A glutamine on one of the target's helices is the most distinctive residue of this binding site: the starting binder meets it with both hydrogen bonds and nonpolar side chains. The target is a glyoxalase-like domain-containing protein from Bacillota, and the binder is a helical miniprotein of 79 residues.

Target sequence: MLALDHIVIGAKNPKQAAKDFSSKYHVEIVPGGEHKNWGTHNYLAYFANDCYIEWLGVFDEQRAKKASNPLIVQLVQELEQDKEGVVQIAFRTNDMEDFHAYFQQASIPAIGPIPGRREKSDGTPLTWKMLFPQADDPMPFLIEWEKGYEKSHPTSFINEQIIEQVNINLMNQLLSTYYKLPAKSKLLLANTTLYIEEPQSTWSFTLH

Starting binder sequence: GLKSVNLKEHVALVPYYAGLYKKYRGDDKKRRIADEIASVLLEAFRTGNYKKLNALLKKNGTTLAEALAKAQAYARARQ

This is the structural model for those sequences.
């Protein structure tokens, strides 16, 4: 069953955007790190229902503009248009190989799996894979963390709040077909609820 | 004529009608038709029963074969 892994908020200044959010919603934030190959950096907030928010920004425009990662391509495009806010959401799966095979069998265009890697505080590697099904509009990406990683985030900074609801403006029939979800406007993920909004809406979320 | 679709054909049709739904912004009638066709298409694929879909397509001046041809052309143009 798919879960919300995280929400990506594009920001010109991720630190300030995360601080503003922290002040408004009374949540703890932590610095994330740099993704040097993509020229991006982030701040993070972890929530009690096993998901997090990432404030993502560009520190090296030359590298970011050259990135082939669809998330970074979208981030750069939106920031160049002075658009800040929810850029993407990630669905967590332990079955990425099955989704990759399904996309190939169904002829759904997809980019990836794209490997990710960073070093944990104890010096050991943390790895993941990202898979980006493609459509006319941006689609949620799939993420799978390496086996044995405890929920992909440190437990010491988990806020008591939950991400209760995520709102997106993609048609439920498209989501159902791509992600094998029920064809409903209200969708239960493993850890939160996904709502299909009117097409003119932006992607958004609520905390509880 | 064409009575049903396989997985690849189904997946060509769904993004096509999602695209029409977006294209028809400001035309409530056409939007409702695109949404209804997409929903009935999913039901038909899930159940294997295409009678309702075929009737709805015919009411709207098309056939499953014509809709699929357009959906496949749409998919090729997007690649």

The glutamine, Gln173, lies between the target's hydrophobic Met171 and Leu174. Binder helices 1 and 2 cover this patch, while helix 4 reaches the target's Asp136. Every structure and outcome here is predicted by computation, not measured. Each step changes the reference, meaning the best design so far.

## Step 1: Arg78

The first change puts leucine in place of Arg78, which forms a salt bridge from helix 4 to the target's Asp136. The variant scores far below the starting design. Leucine rests against the target's Pro109 and Ala135, but these nonpolar contacts apparently cannot make up for the lost charge pair.

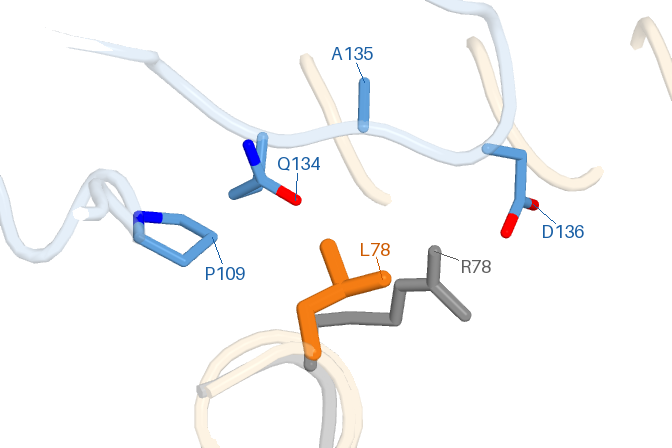
Leucine (orange) in place of Arg78 (gray), with target residues including Pro109, Ala135 and Asp136 in blue and the old binder overlaid on the new pose. Dashes in these pictures mark polar contacts in a single prediction; the description keeps to bonds found in a majority of the models.

## Step 2: Tyr21

Phenylalanine goes in place of Tyr21, a helix 1 residue lying against the target's Met171 and Pro199. This is predicted to impair binding severely, and the binder has no reliable placement. Only a hydroxyl has been removed, so that group seems to matter, although the contacts do not show why.

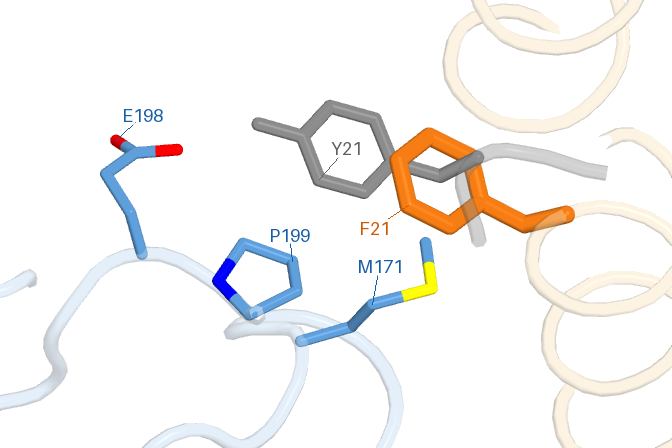
Phenylalanine in place of Tyr21, with the target's Met171, Glu198 and Pro199.

## Step 3: Arg31

On helix 2, Arg31 touches the target's Pro199. With lysine in its place, the design underperforms the reference in silico by a wide margin. Lysine keeps the charge but holds no lasting contact, which suggests that arginine's longer reach or flat guanidinium group is needed.

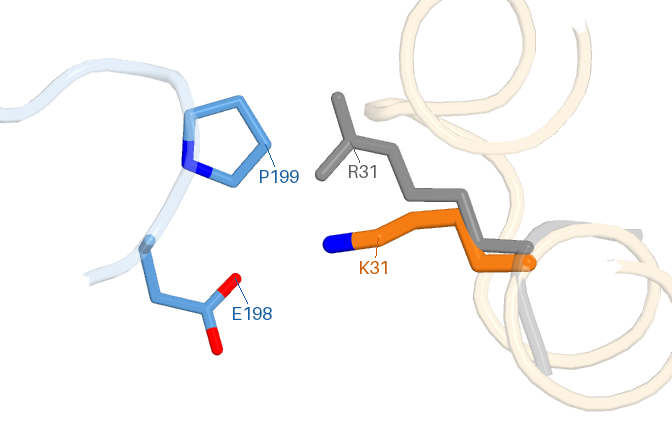
Lysine in place of Arg31, with the target's Glu198 and Pro199.

## Step 4: Tyr17

Next comes isoleucine in place of Tyr17, a helix 1 residue that only grazes the target's Met171. The variant scores far below the reference, and its position on the target becomes uncertain. So slight a contact hardly explains the loss; the ring may instead support the binder's own fold.

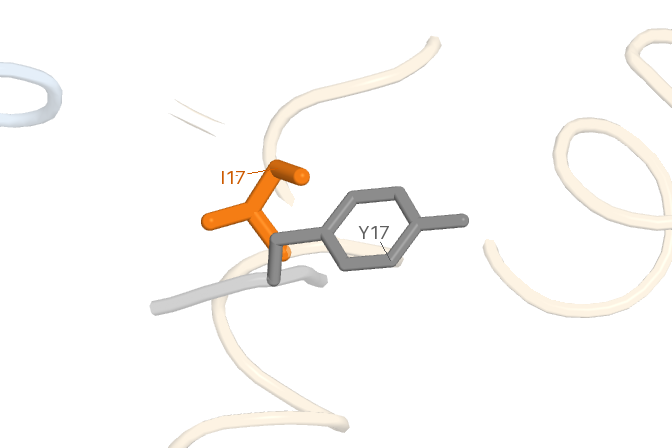
Isoleucine in place of Tyr17, with the variant overlaid on the earlier pose.

## Step 5: Val14

Val14, also on helix 1, sits against the target's Gln173. Asparagine in its place is predicted to diminish binding greatly, and no dependable complex emerges. A polar amide is probably harder to bury here than a small hydrocarbon.

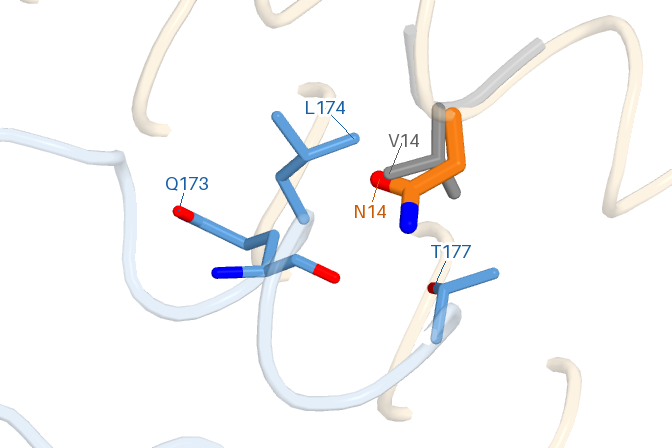
Asparagine in place of Val14, overlaid on the earlier pose, with the target's Gln173, Leu174 and Thr177.

## Step 6: Tyr21

This step puts asparagine in place of Tyr21, whose ring meets the target's Met171 and Pro199. The design falls far below the reference in silico and cannot be placed with confidence. Alongside the phenylalanine result, this suggests that neither a polar group nor a ring is enough alone.

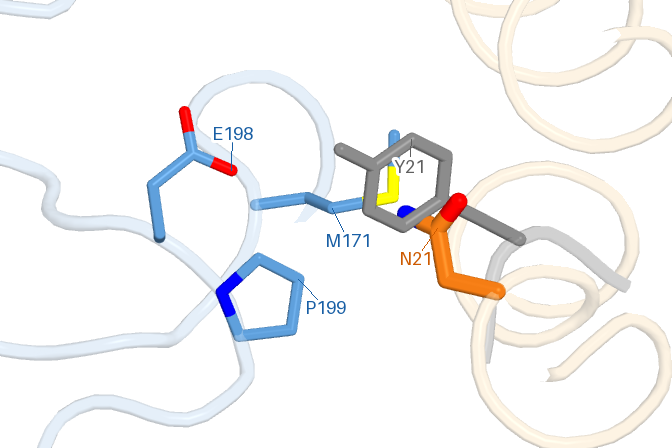
Asparagine in place of Tyr21, overlaid on the earlier pose, with the target's Met171, Glu198 and Pro199.

## Step 7: Leu42

Phenylalanine is tried in place of Leu42, which leans from helix 2 onto the target's Gln173. The change is predicted to impair binding sharply. The ring contacts the target's Ser176 and Ala183 instead, while binder Asp35 loses its hydrogen bonds to Gln173 and its contact with Met171. The extra bulk may push helix 2 out of position.

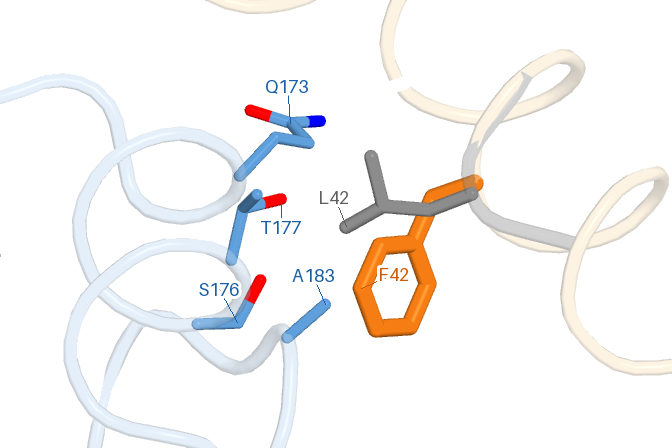
Phenylalanine in place of Leu42, with the target's Gln173, Ser176 and Ala183.

## Step 8: Tyr21

Methionine now stands in place of Tyr21, the neighbour of the target's Met171 and Pro199. It scores far below the reference, with no trustworthy binding arrangement. A flexible hydrophobic chain is thus no substitute either, and the position appears to need tyrosine's ring and hydroxyl together.

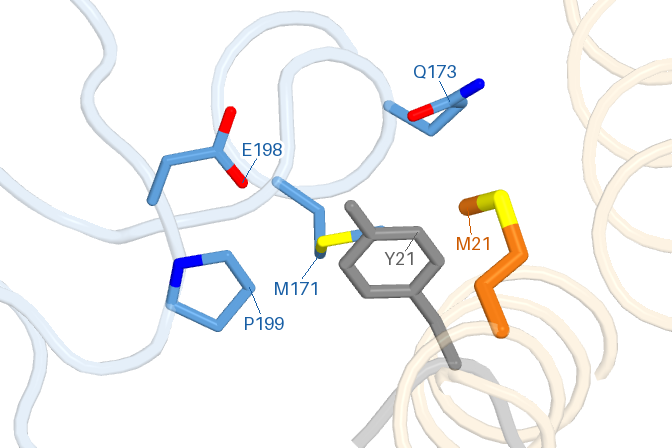
Methionine in place of Tyr21, with the target's Met171, Gln173, Glu198 and Pro199.

## Step 9: Ala38

Ala38 on helix 2 presents its methyl group to the target's Gln173. Phenylalanine in its place underperforms heavily in silico, leaving the binder's placement in doubt. The helix probably passes too close to the target to admit a ring.

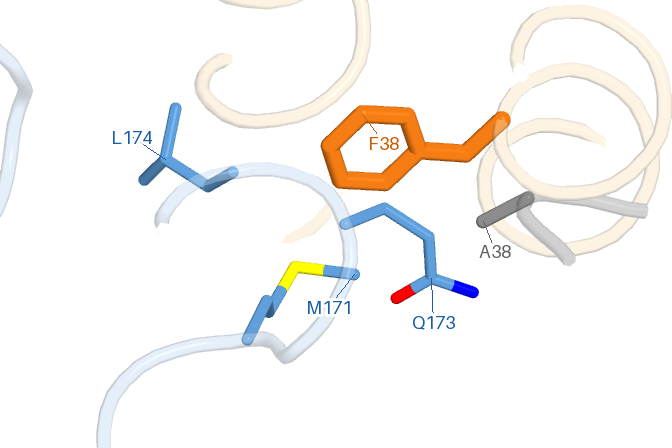
Phenylalanine in place of Ala38, with the target's Met171, Gln173 and Leu174.

## Step 10: Lys8

Arginine goes in place of Lys8, a helix 1 residue running along the target's Gln105, Ala106 and Ser107. The variant scores far below the reference, which is still the starting design. Arginine hydrogen-bonds to Ser107 and the backbone of Gln105, but binder Arg31 loses contact with the target's Pro199. The local gain may come at the cost of fit elsewhere, though the contacts do not clearly explain so large a drop.

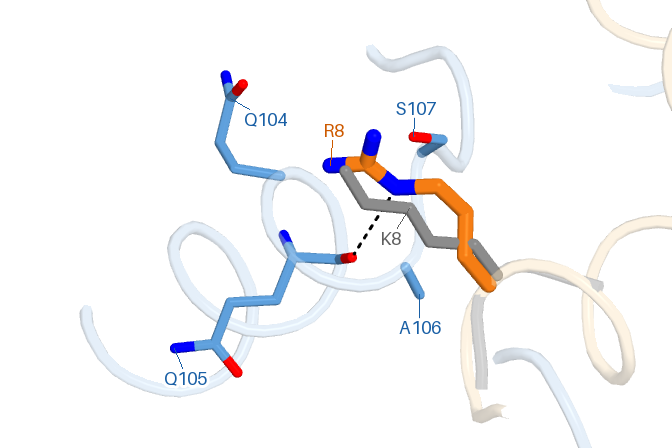
Arginine in place of Lys8, with the target's Gln105, Ala106 and Ser107.

## Step 11: Gly26

Tyrosine goes in place of Gly26, which lies in the loop after helix 1 and has no consistent target contact. The change is predicted to improve binding, and this design becomes the reference. The ring lies against the target's Gln200, and binder Ala18, Arg25 and Ala38 gain contacts with the target's Leu174, Pro199 and Met171, respectively. Tyrosine probably extends the interface, and replacing a flexible glycine may also steady the loop.

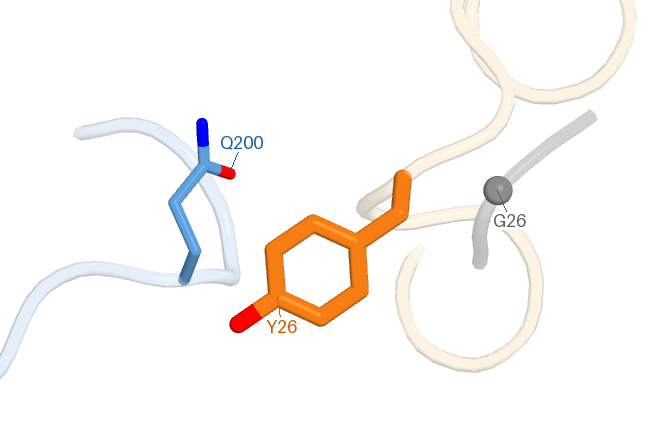
Tyrosine in place of Gly26, with the target's Gln200.

## Step 12: Lys22

Lys22 on helix 1 lies against the target's Asp137 and forms a salt bridge with it. Tyrosine in its place scores below the new reference. The ring merely brushes the target's Asp137 and Pro199, so the missing charge pair is the likely cause.

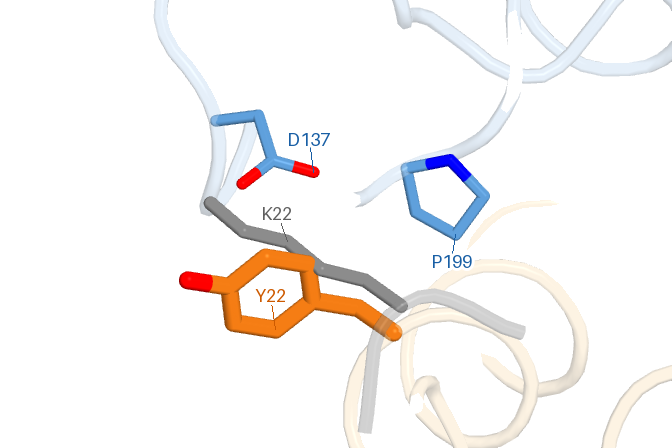
Tyrosine in place of Lys22, with the target's Asp137 and Pro199.

## Step 13: Ala65

Proline is tried in place of Ala65, a helix 4 residue with no regular partner on the target. The design scores about level with the reference, and alanine stays. Proline makes no lasting contact either. It often disrupts helices, but this position seems to accommodate it.

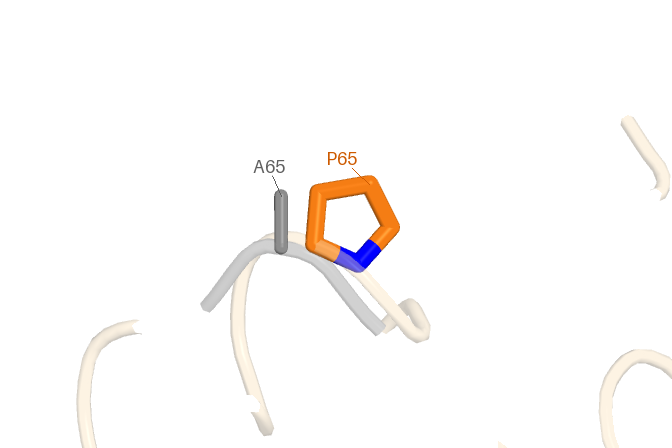
Proline in place of the binder's Ala65.

## Step 14: Ser39

Ser39 on helix 2 hydrogen-bonds to the target's Gln173. Aspartate in its place leaves predicted binding essentially unchanged and is not adopted. It also bonds to Gln173, which may explain the tie. A new salt bridge between binder Arg32 and the target's Glu198 brings no evident benefit.

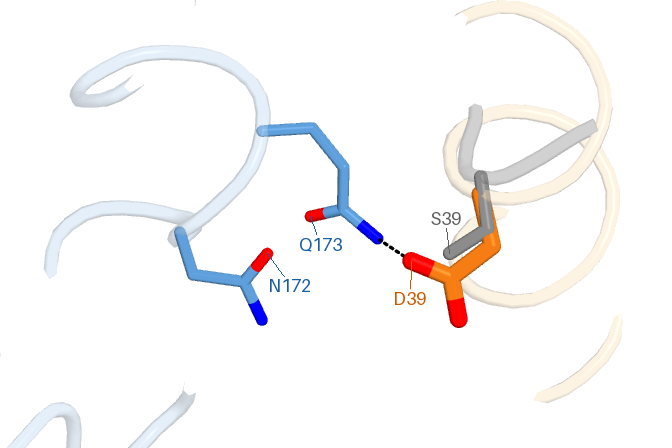
Aspartate in place of Ser39, with the target's Asn172 and Gln173.

## Step 15: Leu42

This step puts lysine in place of Leu42, which flanks the target's Gln173. Predicted binding is greatly diminished, and no convincing complex forms. Since both a charged chain and a larger ring fare poorly, the position probably calls for a nonpolar side chain of about leucine's size.

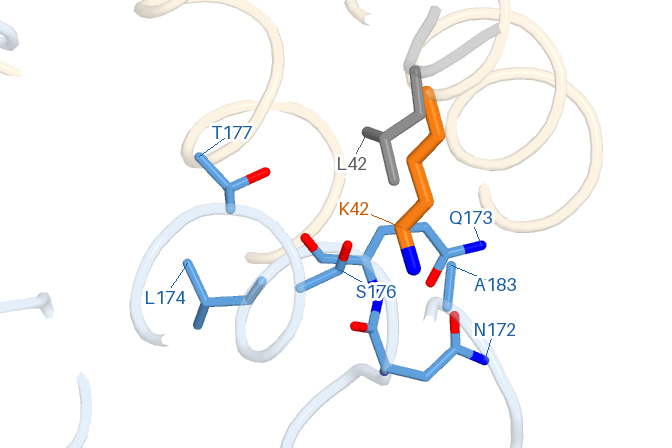
Lysine in place of Leu42, overlaid on the earlier pose, with target residues including Gln173, Ser176 and Ala183.

## Step 16: Pro15

Glutamine goes in place of Pro15, a helix 1 residue touching the target's Leu174. The variant outperforms the reference in silico and replaces it. Glutamine hydrogen-bonds to the target's Tyr178, while binder Val14 and Ala18 give up contacts with the target's Gln173 and Met171, respectively. The gain may come from the new bond, from restoring the backbone NH that proline lacks, or from both.

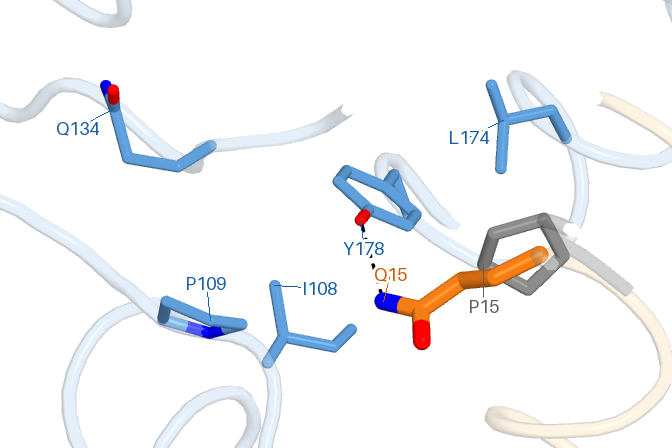
Glutamine in place of Pro15, with target residues including Leu174 and Tyr178.

## Step 17: Lys8

With Tyr26 and Gln15 now in the binder, arginine is again put in place of Lys8, which still contacts the target's Gln105, Ala106 and Ser107. The design scores on a par with the reference, so lysine stays. Arginine makes the same hydrogen bonds as in step 10, but keeps the Ala106 contact, and nothing is lost elsewhere. Its effect seems to depend on the surrounding design, and in neither setting do the extra bonds yield a gain.

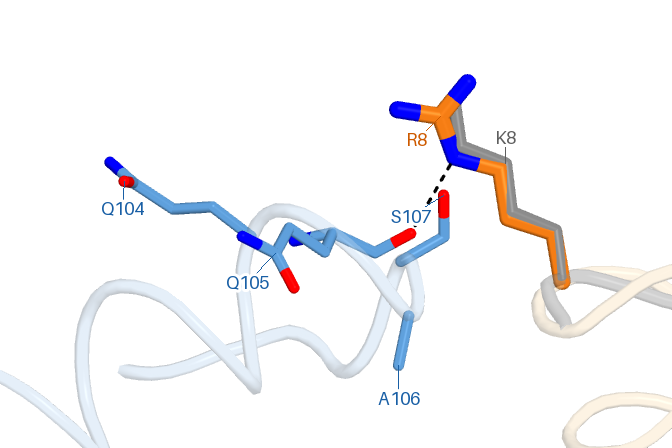
Arginine in place of Lys8, with the target's Gln104, Gln105, Ala106 and Ser107.

## The resulting design

The best design is that of step 16, with glutamine in place of Pro15 and tyrosine in place of Gly26. It scores far above the start, and its interface is predicted with confidence.

Final binder sequence: GLKSVNLKEHVALVQYYAGLYKKYRYDDKKRRIADEIASVLLEAFRTGNYKKLNALLKKNGTTLAEALAKAQAYARARQ

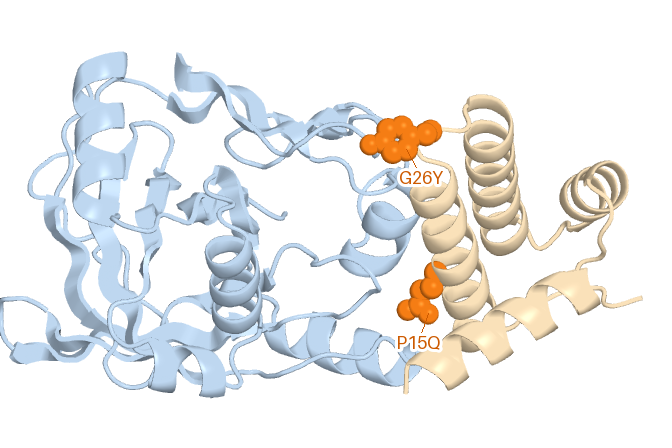
The final complex, with the target pale blue, the binder pale orange, and the changed side chains Gln15 and Tyr26 as orange spheres.

The predictions favor a close fit around the target's Gln173 and Leu174. On the binder, this means hydrogen-bond partners at Asp35 and position 39 (serine or aspartate), a small residue at 38, and moderately sized aliphatic side chains at 14 and 42. Toward the target's Met171 and Pro199, they favor keeping binder Tyr17, Tyr21 and Arg31. The target's Asp136 and Asp137 are best met by the positive charges of Arg78 and Lys22, with Tyr74 also bonding to Asp136. Binder Leu7, Lys8 and Val11 cover the target's stretch from Tyr102 to Ile108, although only Lys8 among them is varied here.

The predicted gains come from a loop tyrosine at 26 that reaches the target's Gln200 and a glutamine at 15 that bonds to its Tyr178. The predictions argue against bulky rings at 38 and 42, asparagine at 14, lysine at 42, trading salt bridges for nonpolar contacts, and even conservative replacements of Tyr21 or Arg31.